# Side-chain preferences at the interface between a minibinder and a DoxX-like protein

The target was a DoxX-like protein from Actinomycetes, possibly a single domain of it. Its site was largely helical, combining a stretch of hydrophobic and small residues with a more polar region bearing lysine, arginine and threonine.

Target sequence: MKNAEKQWNRNPKTARVVAAVASKSPAVVTAKAAYKTGRATATVLPKLIGFGIAGTGLAHLVLPQAFESITKLAFPENTREWIYANGASETMIGLAISNSPTRVCGLVGLAAYVGFLGSRIVRS

Starting minibinder, 68 residues: SIEEILYYIFHFSIKFIAAYYPDNPKVQEVAEALEEDAKENPKPSPEEAFKYFLILVEILIEEEIEKE

Here is the predicted structure of the unmutated complex.
């Protein structure tokens, strides 16, 4: 943690990122500001959750070896094929959740996916 | 390893956000900084990727507030 901060300060790219953060001036917080922040968070949060799930899905496709131990718990046979299938499924589900018109379909897909995984774990 | 998994989760989440907001210069700057760090850093740091992700979260929330 301390070394990561020192590394950040010495890196020119880190200086650009710090400058982007520093452009956010602190403002006097009011009840109106807290309400606006809460509403904005509620609007942005489903997008962030969806992008996080989609990012997890894509990680399966790029680095399948890292998911082998975890995936083997539910899929001991054909583990590599299931890593790819789960990765593709999660990517599509996550992107659907991130996009407001498809969000309900994405959430239904997520529930079905989690239910399928749970069924595999119980039956294995 | 778990560190590699977490790094790629945050890395690709940031790339998806950047693709969703192609005309947002603040978002693009953060995504570019992550890509440059990834090329130069032989050992990926999930903590660093998470910090970039948090910066993006603040950018998106702040801009959502400003839409009013």
């Amino acid at each position: 943690m301390k070394n990561a901060e020192k590394q950040w300060n010495r890196n020119p790219k880190t200086a650009r990122v710090v400058a982007a953060v520093a452009s956010k001036s602190p403002a006097v917080v009011t009840a109106k500001a807290a309400y606006k922040t809460g509403r904005a968070t509620a609007t942005v949060l489903p997008k962030l959750i969806g992008f996080g799930i989609a990012g997890t899905g894509l990680a399966h496709l790029v680095l399948p070896q890292a998911f082998e131990s975890i995936t083997k718990l539910a899929f001991p046979e054909n583990t590599r094929e299931w890593i790819y299938a789960n990765g593709a499924s999660e990517t599509m589900i996550g992107l659907a959740i991130s996009n407001s018109p498809t969000r309900v379909c994405g959430l239904v897909g997520l529930a079905a996916y989690v239910g399928f995984l749970g069924s595999r774990i119980v039956r294995s | 390893s778990i560190e590699e998994i977490l790094y790629y989760i945050f890395h690709f989440s940031i790339k998806f956000i950047a693709a969703y907001y192609p005309d947002n210069p603040k978002v693009q700057e953060v995504a570019e900084a992550l890509e440059e760090d990834a090329k130069e850093n032989p050992k990926p740091s999930p903590e660093e990727a998470f910090k970039y992700f948090l910066i993006l979260v603040e950018i998106l929330i702040e801009e959502e507030i400003e839409k009013e």

All structures and binding effects described here were inferred by computation, not observed in experiments. The starting binder met the target mainly through helices 1 and 3. Each variant was made from the running best and compared with it, and only improvements were carried forward.

## The two contact helices

The first variant, E58Y+I65Q, altered binder helix 3, where E58 had rested against target K24 and I65 against target K36, T37 and A40. It was flagged as probably indistinguishable from the starting design in predicted binding. Y58 touched target V21 and P26 and hydrogen-bonded to S25, while Q65 touched K36 and hydrogen-bonded to T37. The new contacts may simply have offset those lost.

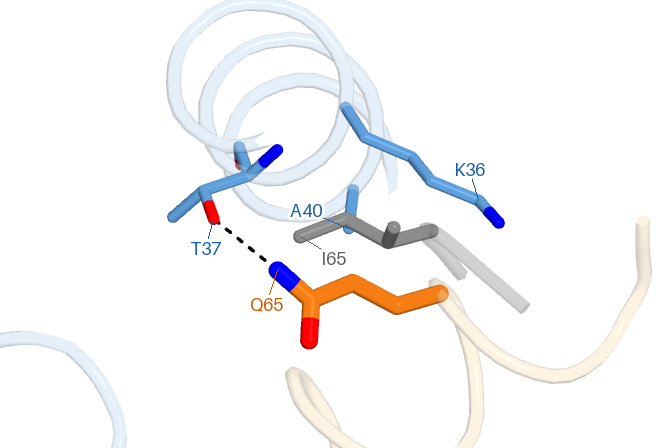
The I65Q swap, with the old side chain in gray, the new one in orange, and target K36, T37 and A40 in blue. The close-ups each come from a single predicted structure, whose polar contacts are dashed; the discussion ignores those that don't recur across predictions.

On helix 1, F16L replaced a ring that had lain against target F51, A54, G55, L58 and L95. Relative to the running best, the swap made the predicted interaction stronger, and it was kept. Leucine retained these neighbors except G55, suggesting that a smaller hydrophobic side chain fitted the patch more comfortably.

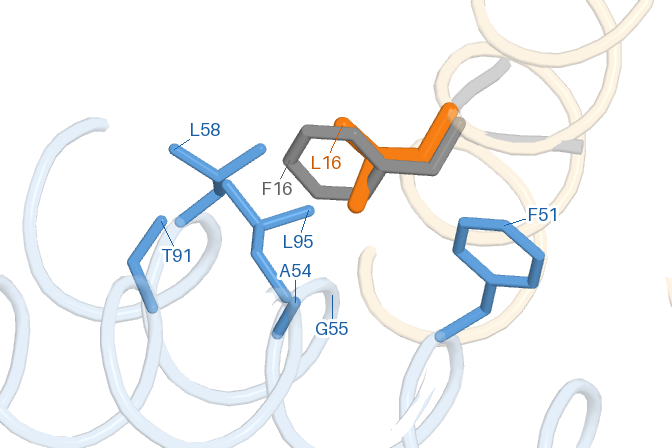
F16L among target F51, A54, G55, L58, T91 and L95.

L60V shortened a helix 3 side chain that had touched target V44. Judged by the predictions, it was a large loss for binding. Valine still reached V44, but binder E64 lost target T43, binder I65 lost A40, and contacts appeared with target W8 and K13. A shorter, β-branched residue may have changed how the helix was seated.

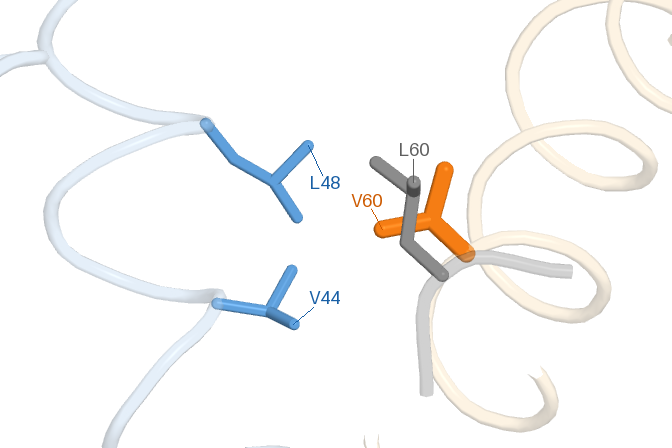
L60V beside target V44 and L48.

L16I exchanged the binder leucine lying against target F51, A54, L58 and L95 for its isomer. With L16I in place, modelled binding was weaker than for the running best. Isoleucine no longer reached L95, although binder Y20 gained a contact with target N99. Branching nearer the backbone probably suited this patch less well.

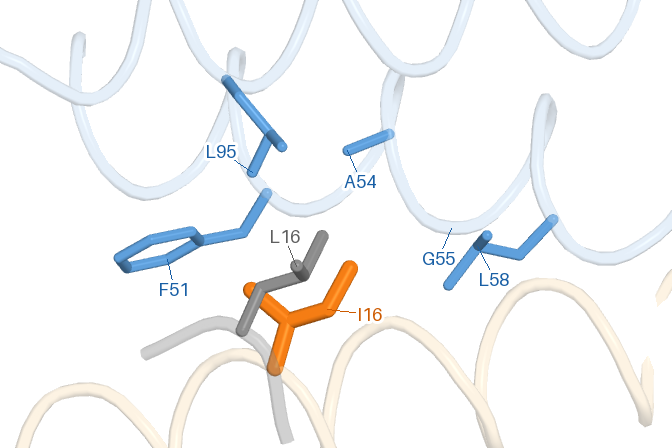
L16I among target F51, A54, G55, L58 and L95.

## The rim and its surroundings

Y20E+K43E replaced binder Y20, which had touched target F51 and hydrogen-bonded to N99, and a loop lysine with no persistent target contact. The pair was predicted to bind more loosely than the running best. E20 stayed against F51 and formed a salt bridge with target K47, while binder Y21 lost its hydrogen bond to that lysine. This may have been a poor exchange, though neither swap was tested alone.

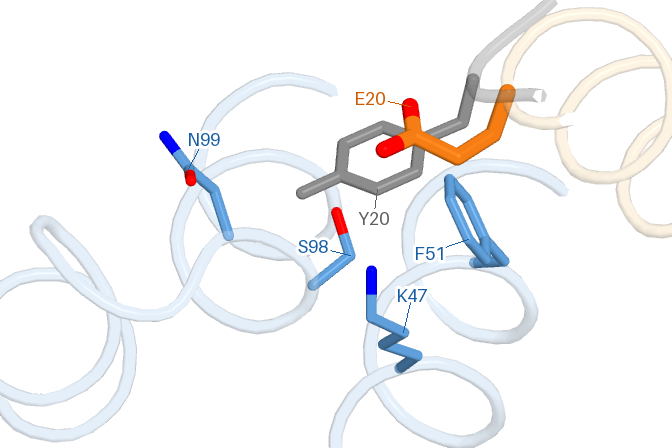
Y20E near target K47, F51, S98 and N99.

E68L removed the binder's terminal glutamate, which had formed a salt bridge with target R39. The computed interaction became stronger relative to the running best, and the swap was carried forward with F16L. Leucine lay against target K36 and R39, plausibly exploiting the hydrocarbon stems that lysine and arginine carry beneath their charged tips.

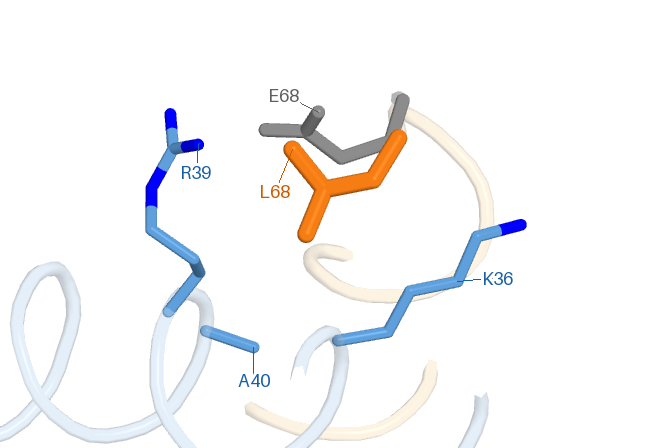
E68L beside target K36, R39 and A40.

F50L changed a helix 3 residue that had made no lasting contact with the target. By the predictions, it was a non-event for binding. Leucine likewise stayed clear of the interface, which probably explained the tolerance.

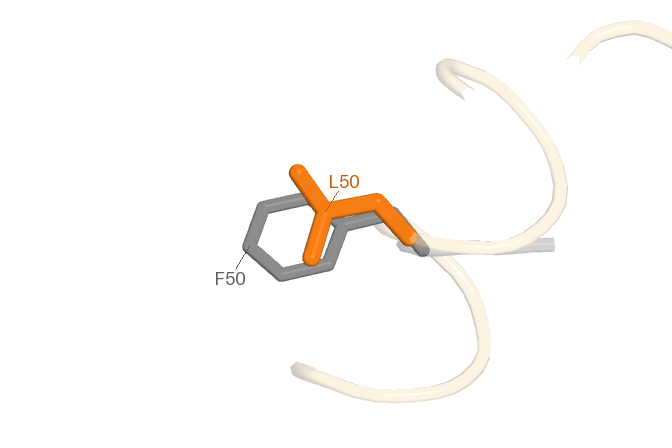
F50L, with no target residue near enough to be drawn.

N24D introduced a charge at a binder loop position that had also lacked a regular target partner. With N24D in place, predicted binding was far weaker than for the running best. Aspartate found no partner either, so the contacts did not explain the result.

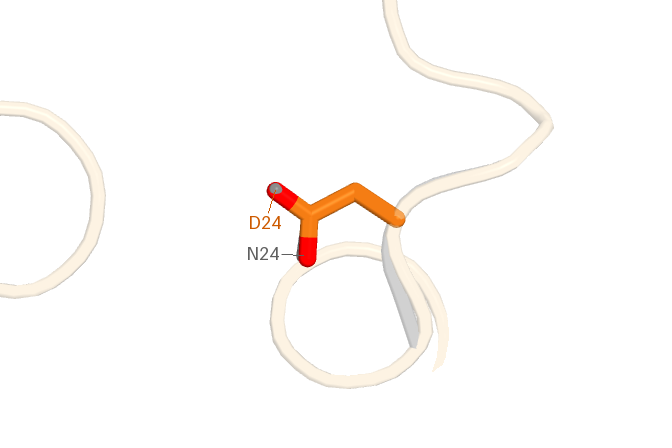
N24D, with the old binder laid onto the new pose and no target residue near enough to be drawn.

## The patch around target F51

Y20K put lysine in place of the binder tyrosine resting on target F51. The modelling flagged it as probably binding far more loosely than the running best. The variant could not be placed reliably on the target, leaving its contacts unknown. Loss of the ring and repulsion from target K47 were both possible causes.

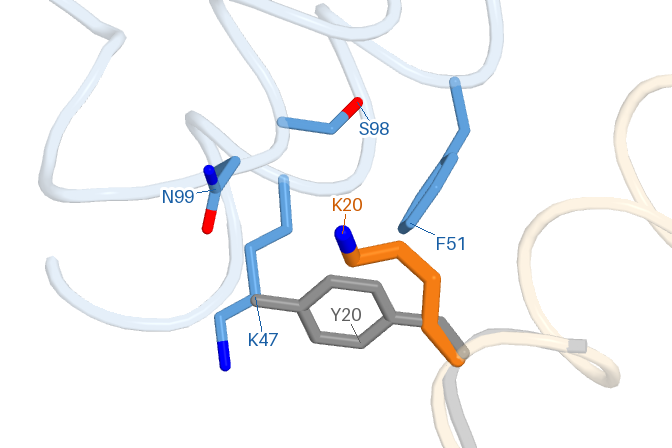
Y20K laid onto the earlier design's pose, near target K47, F51, S98 and N99.

L16G removed the binder side chain that had met target F51, A54, L58 and L95. Relative to the running best, it made the predicted interaction much weaker. Glycine only grazed F51, although binder Y8 gained contact with target A59. The swap probably left the hydrophobic patch unfilled, and glycine may also have destabilized the helix.

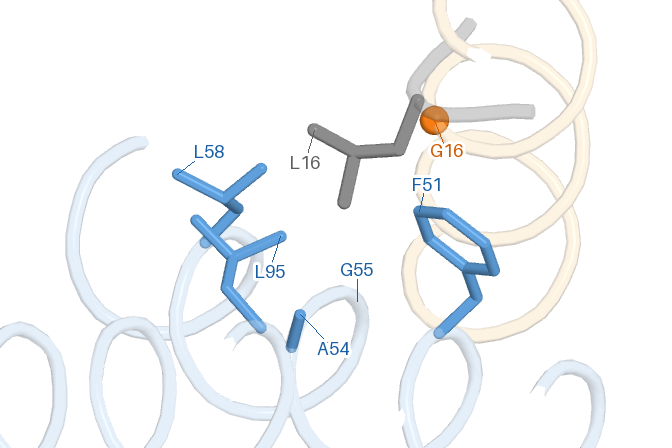
L16G among target F51, A54, G55, L58 and L95.

Y20F took the hydroxyl from the binder ring lying on target F51. As modelled, it was neither a gain nor a loss for binding, and tyrosine was retained. Phenylalanine touched target F51 and L95. Read alongside the charged replacements, this suggested that the ring mattered more than its hydroxyl.

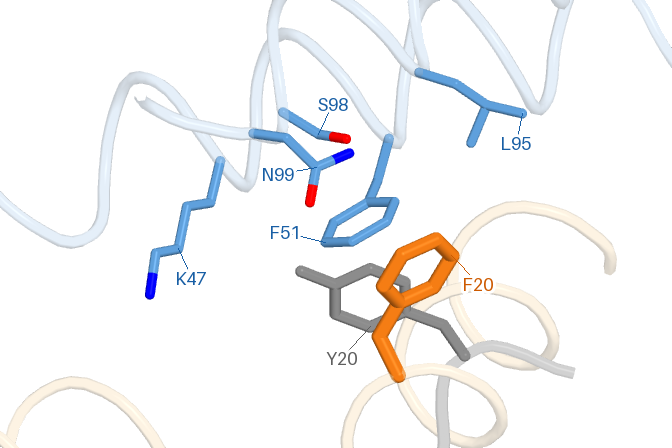
Y20F near target K47, F51, L95, S98 and N99.

## The ends and middle of the interface

I65M+L68V altered the binder's C-terminal end, where I65 had touched target K36 and T37, and L68 had touched K36 and R39. With both swaps in place, computed binding was weaker than for the running best. Methionine met T37 and A40 but not K36, while valine kept leucine's partners. Either might have covered the K36 stem less well, but their effects could not be separated.

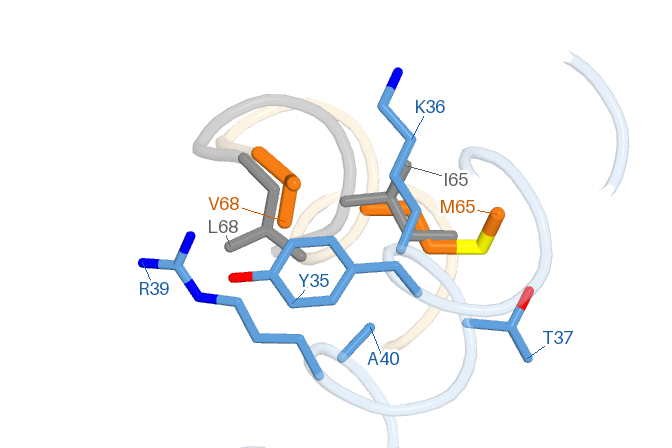
I65M+L68V beside target Y35, K36, T37, R39 and A40.

Y8I replaced a helix 1 tyrosine that had only brushed target G55, A59 and V62. It was flagged as probably looser than the running best in predicted binding. Isoleucine contacted target A59 and L63, and binder I17 and L60 both reached target L48, but binder Y21 lost its hydrogen bond to K47. These distant changes suggested an unfavorable shift of the binder.

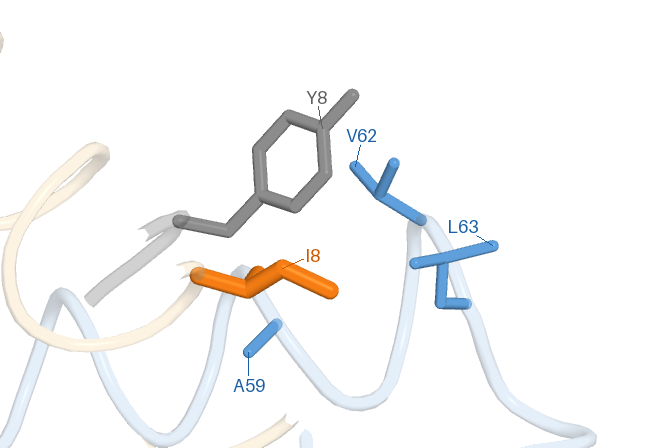
Y8I beside target A59, V62 and L63.

I17F enlarged a helix 1 residue that had sat against target F51. Relative to the running best, it made the modelled interaction far weaker. The ring touched target K47, L48 and F51, so it had more neighbors, but it may have crowded a space better suited to isoleucine.

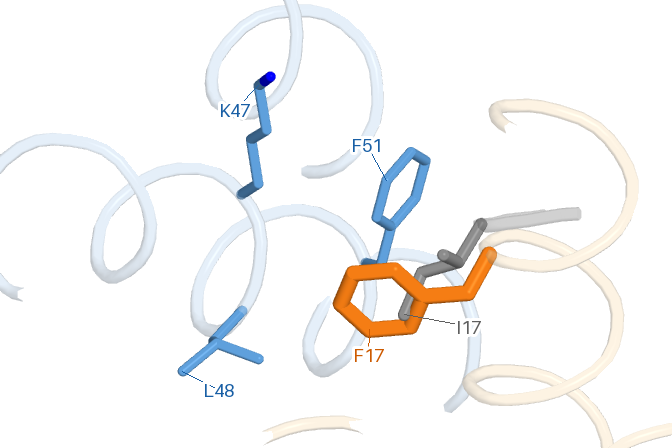
I17F beside target K47, L48 and F51.

V57A+I65A trimmed helix 3, where V57 had touched target L48 and I65 had touched K36 and T37. On the computed evidence, the pair was a gain for binding, and both swaps were kept. A57 still met L48, and A65 retained only K36. Alanine may have stabilized the helix or let it settle closer, though neither swap could be credited individually.

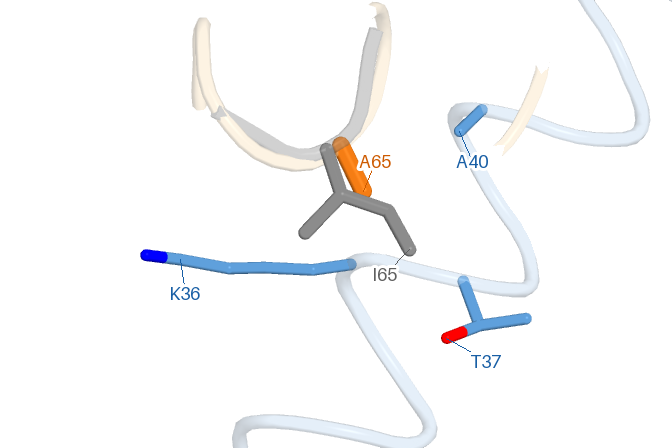
I65A beside target K36, T37 and A40.

L16G+L68Q replaced the binder leucine facing target F51, A54, L58 and L95, together with the one facing K36 and R39. With this pair in place, binding was expected to be weaker than for the running best. Glycine again scarcely reached F51, and glutamine kept only R39. The emptied hydrophobic patch was a likely contributor, given the earlier L16G result, while the effect of L68Q remained unresolved.

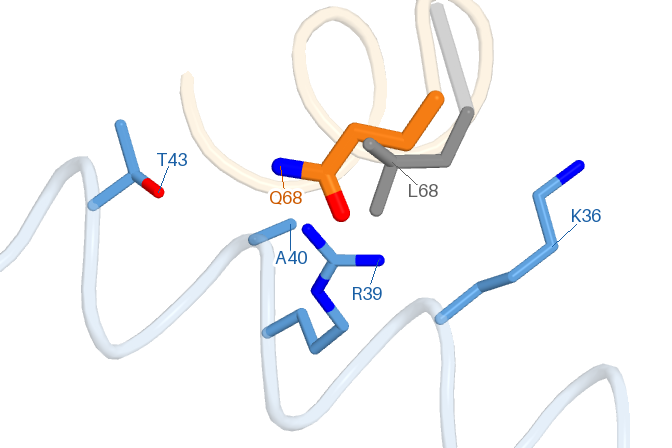
L68Q near target K36, R39, A40 and T43, with the old binder laid onto the new pose.

## The interface as a whole

The best design carried F16L+V57A+I65A+E68L. It was predicted to bind far better than the starting design, and its interface was modelled with confidence.

Final sequence: SIEEILYYIFHFSIKLIAAYYPDNPKVQEVAEALEEDAKENPKPSPEEAFKYFLILAEILIEEEAEKL

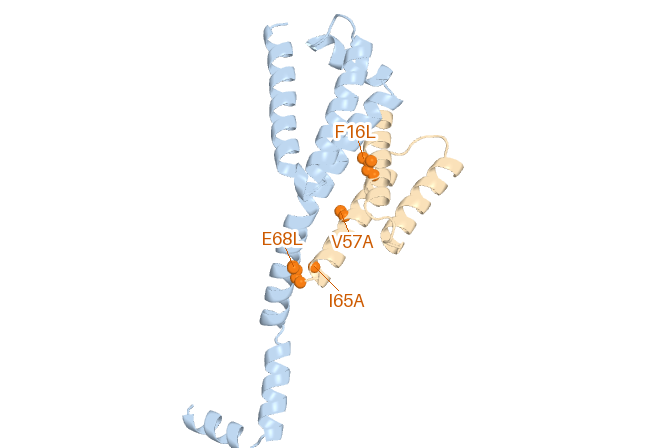
The final complex, with the target in pale blue, the binder in pale orange, and side chains that differ from the start as orange spheres.

The predictions favored a largely hydrophobic face on binder helix 1 around target F51: leucine at position 16, isoleucine rather than phenylalanine at 17, and an aromatic ring at 20, with tyrosine preferred to isoleucine at 8. Binder I5, I9 and F12 extended this face, while S13 and Y21 hydrogen-bonded to the target's F51 backbone and K47 respectively, although none of these was varied.

Along helix 3, the predictions favored leucine at 60 against target V44, supported by the unvaried I61 and E64, and alanines at 57 and 65 taken together. At binder position 68, leucine against target K36 and R39 was preferred to a salt-bridging glutamate. They disfavored glycine or isoleucine at 16, valine at 60, charge at 20 and, for reasons the contacts did not reveal, aspartate at 24. Overall, well-fitted nonpolar side chains appeared to serve predicted binding better than added bulk or charge pairing.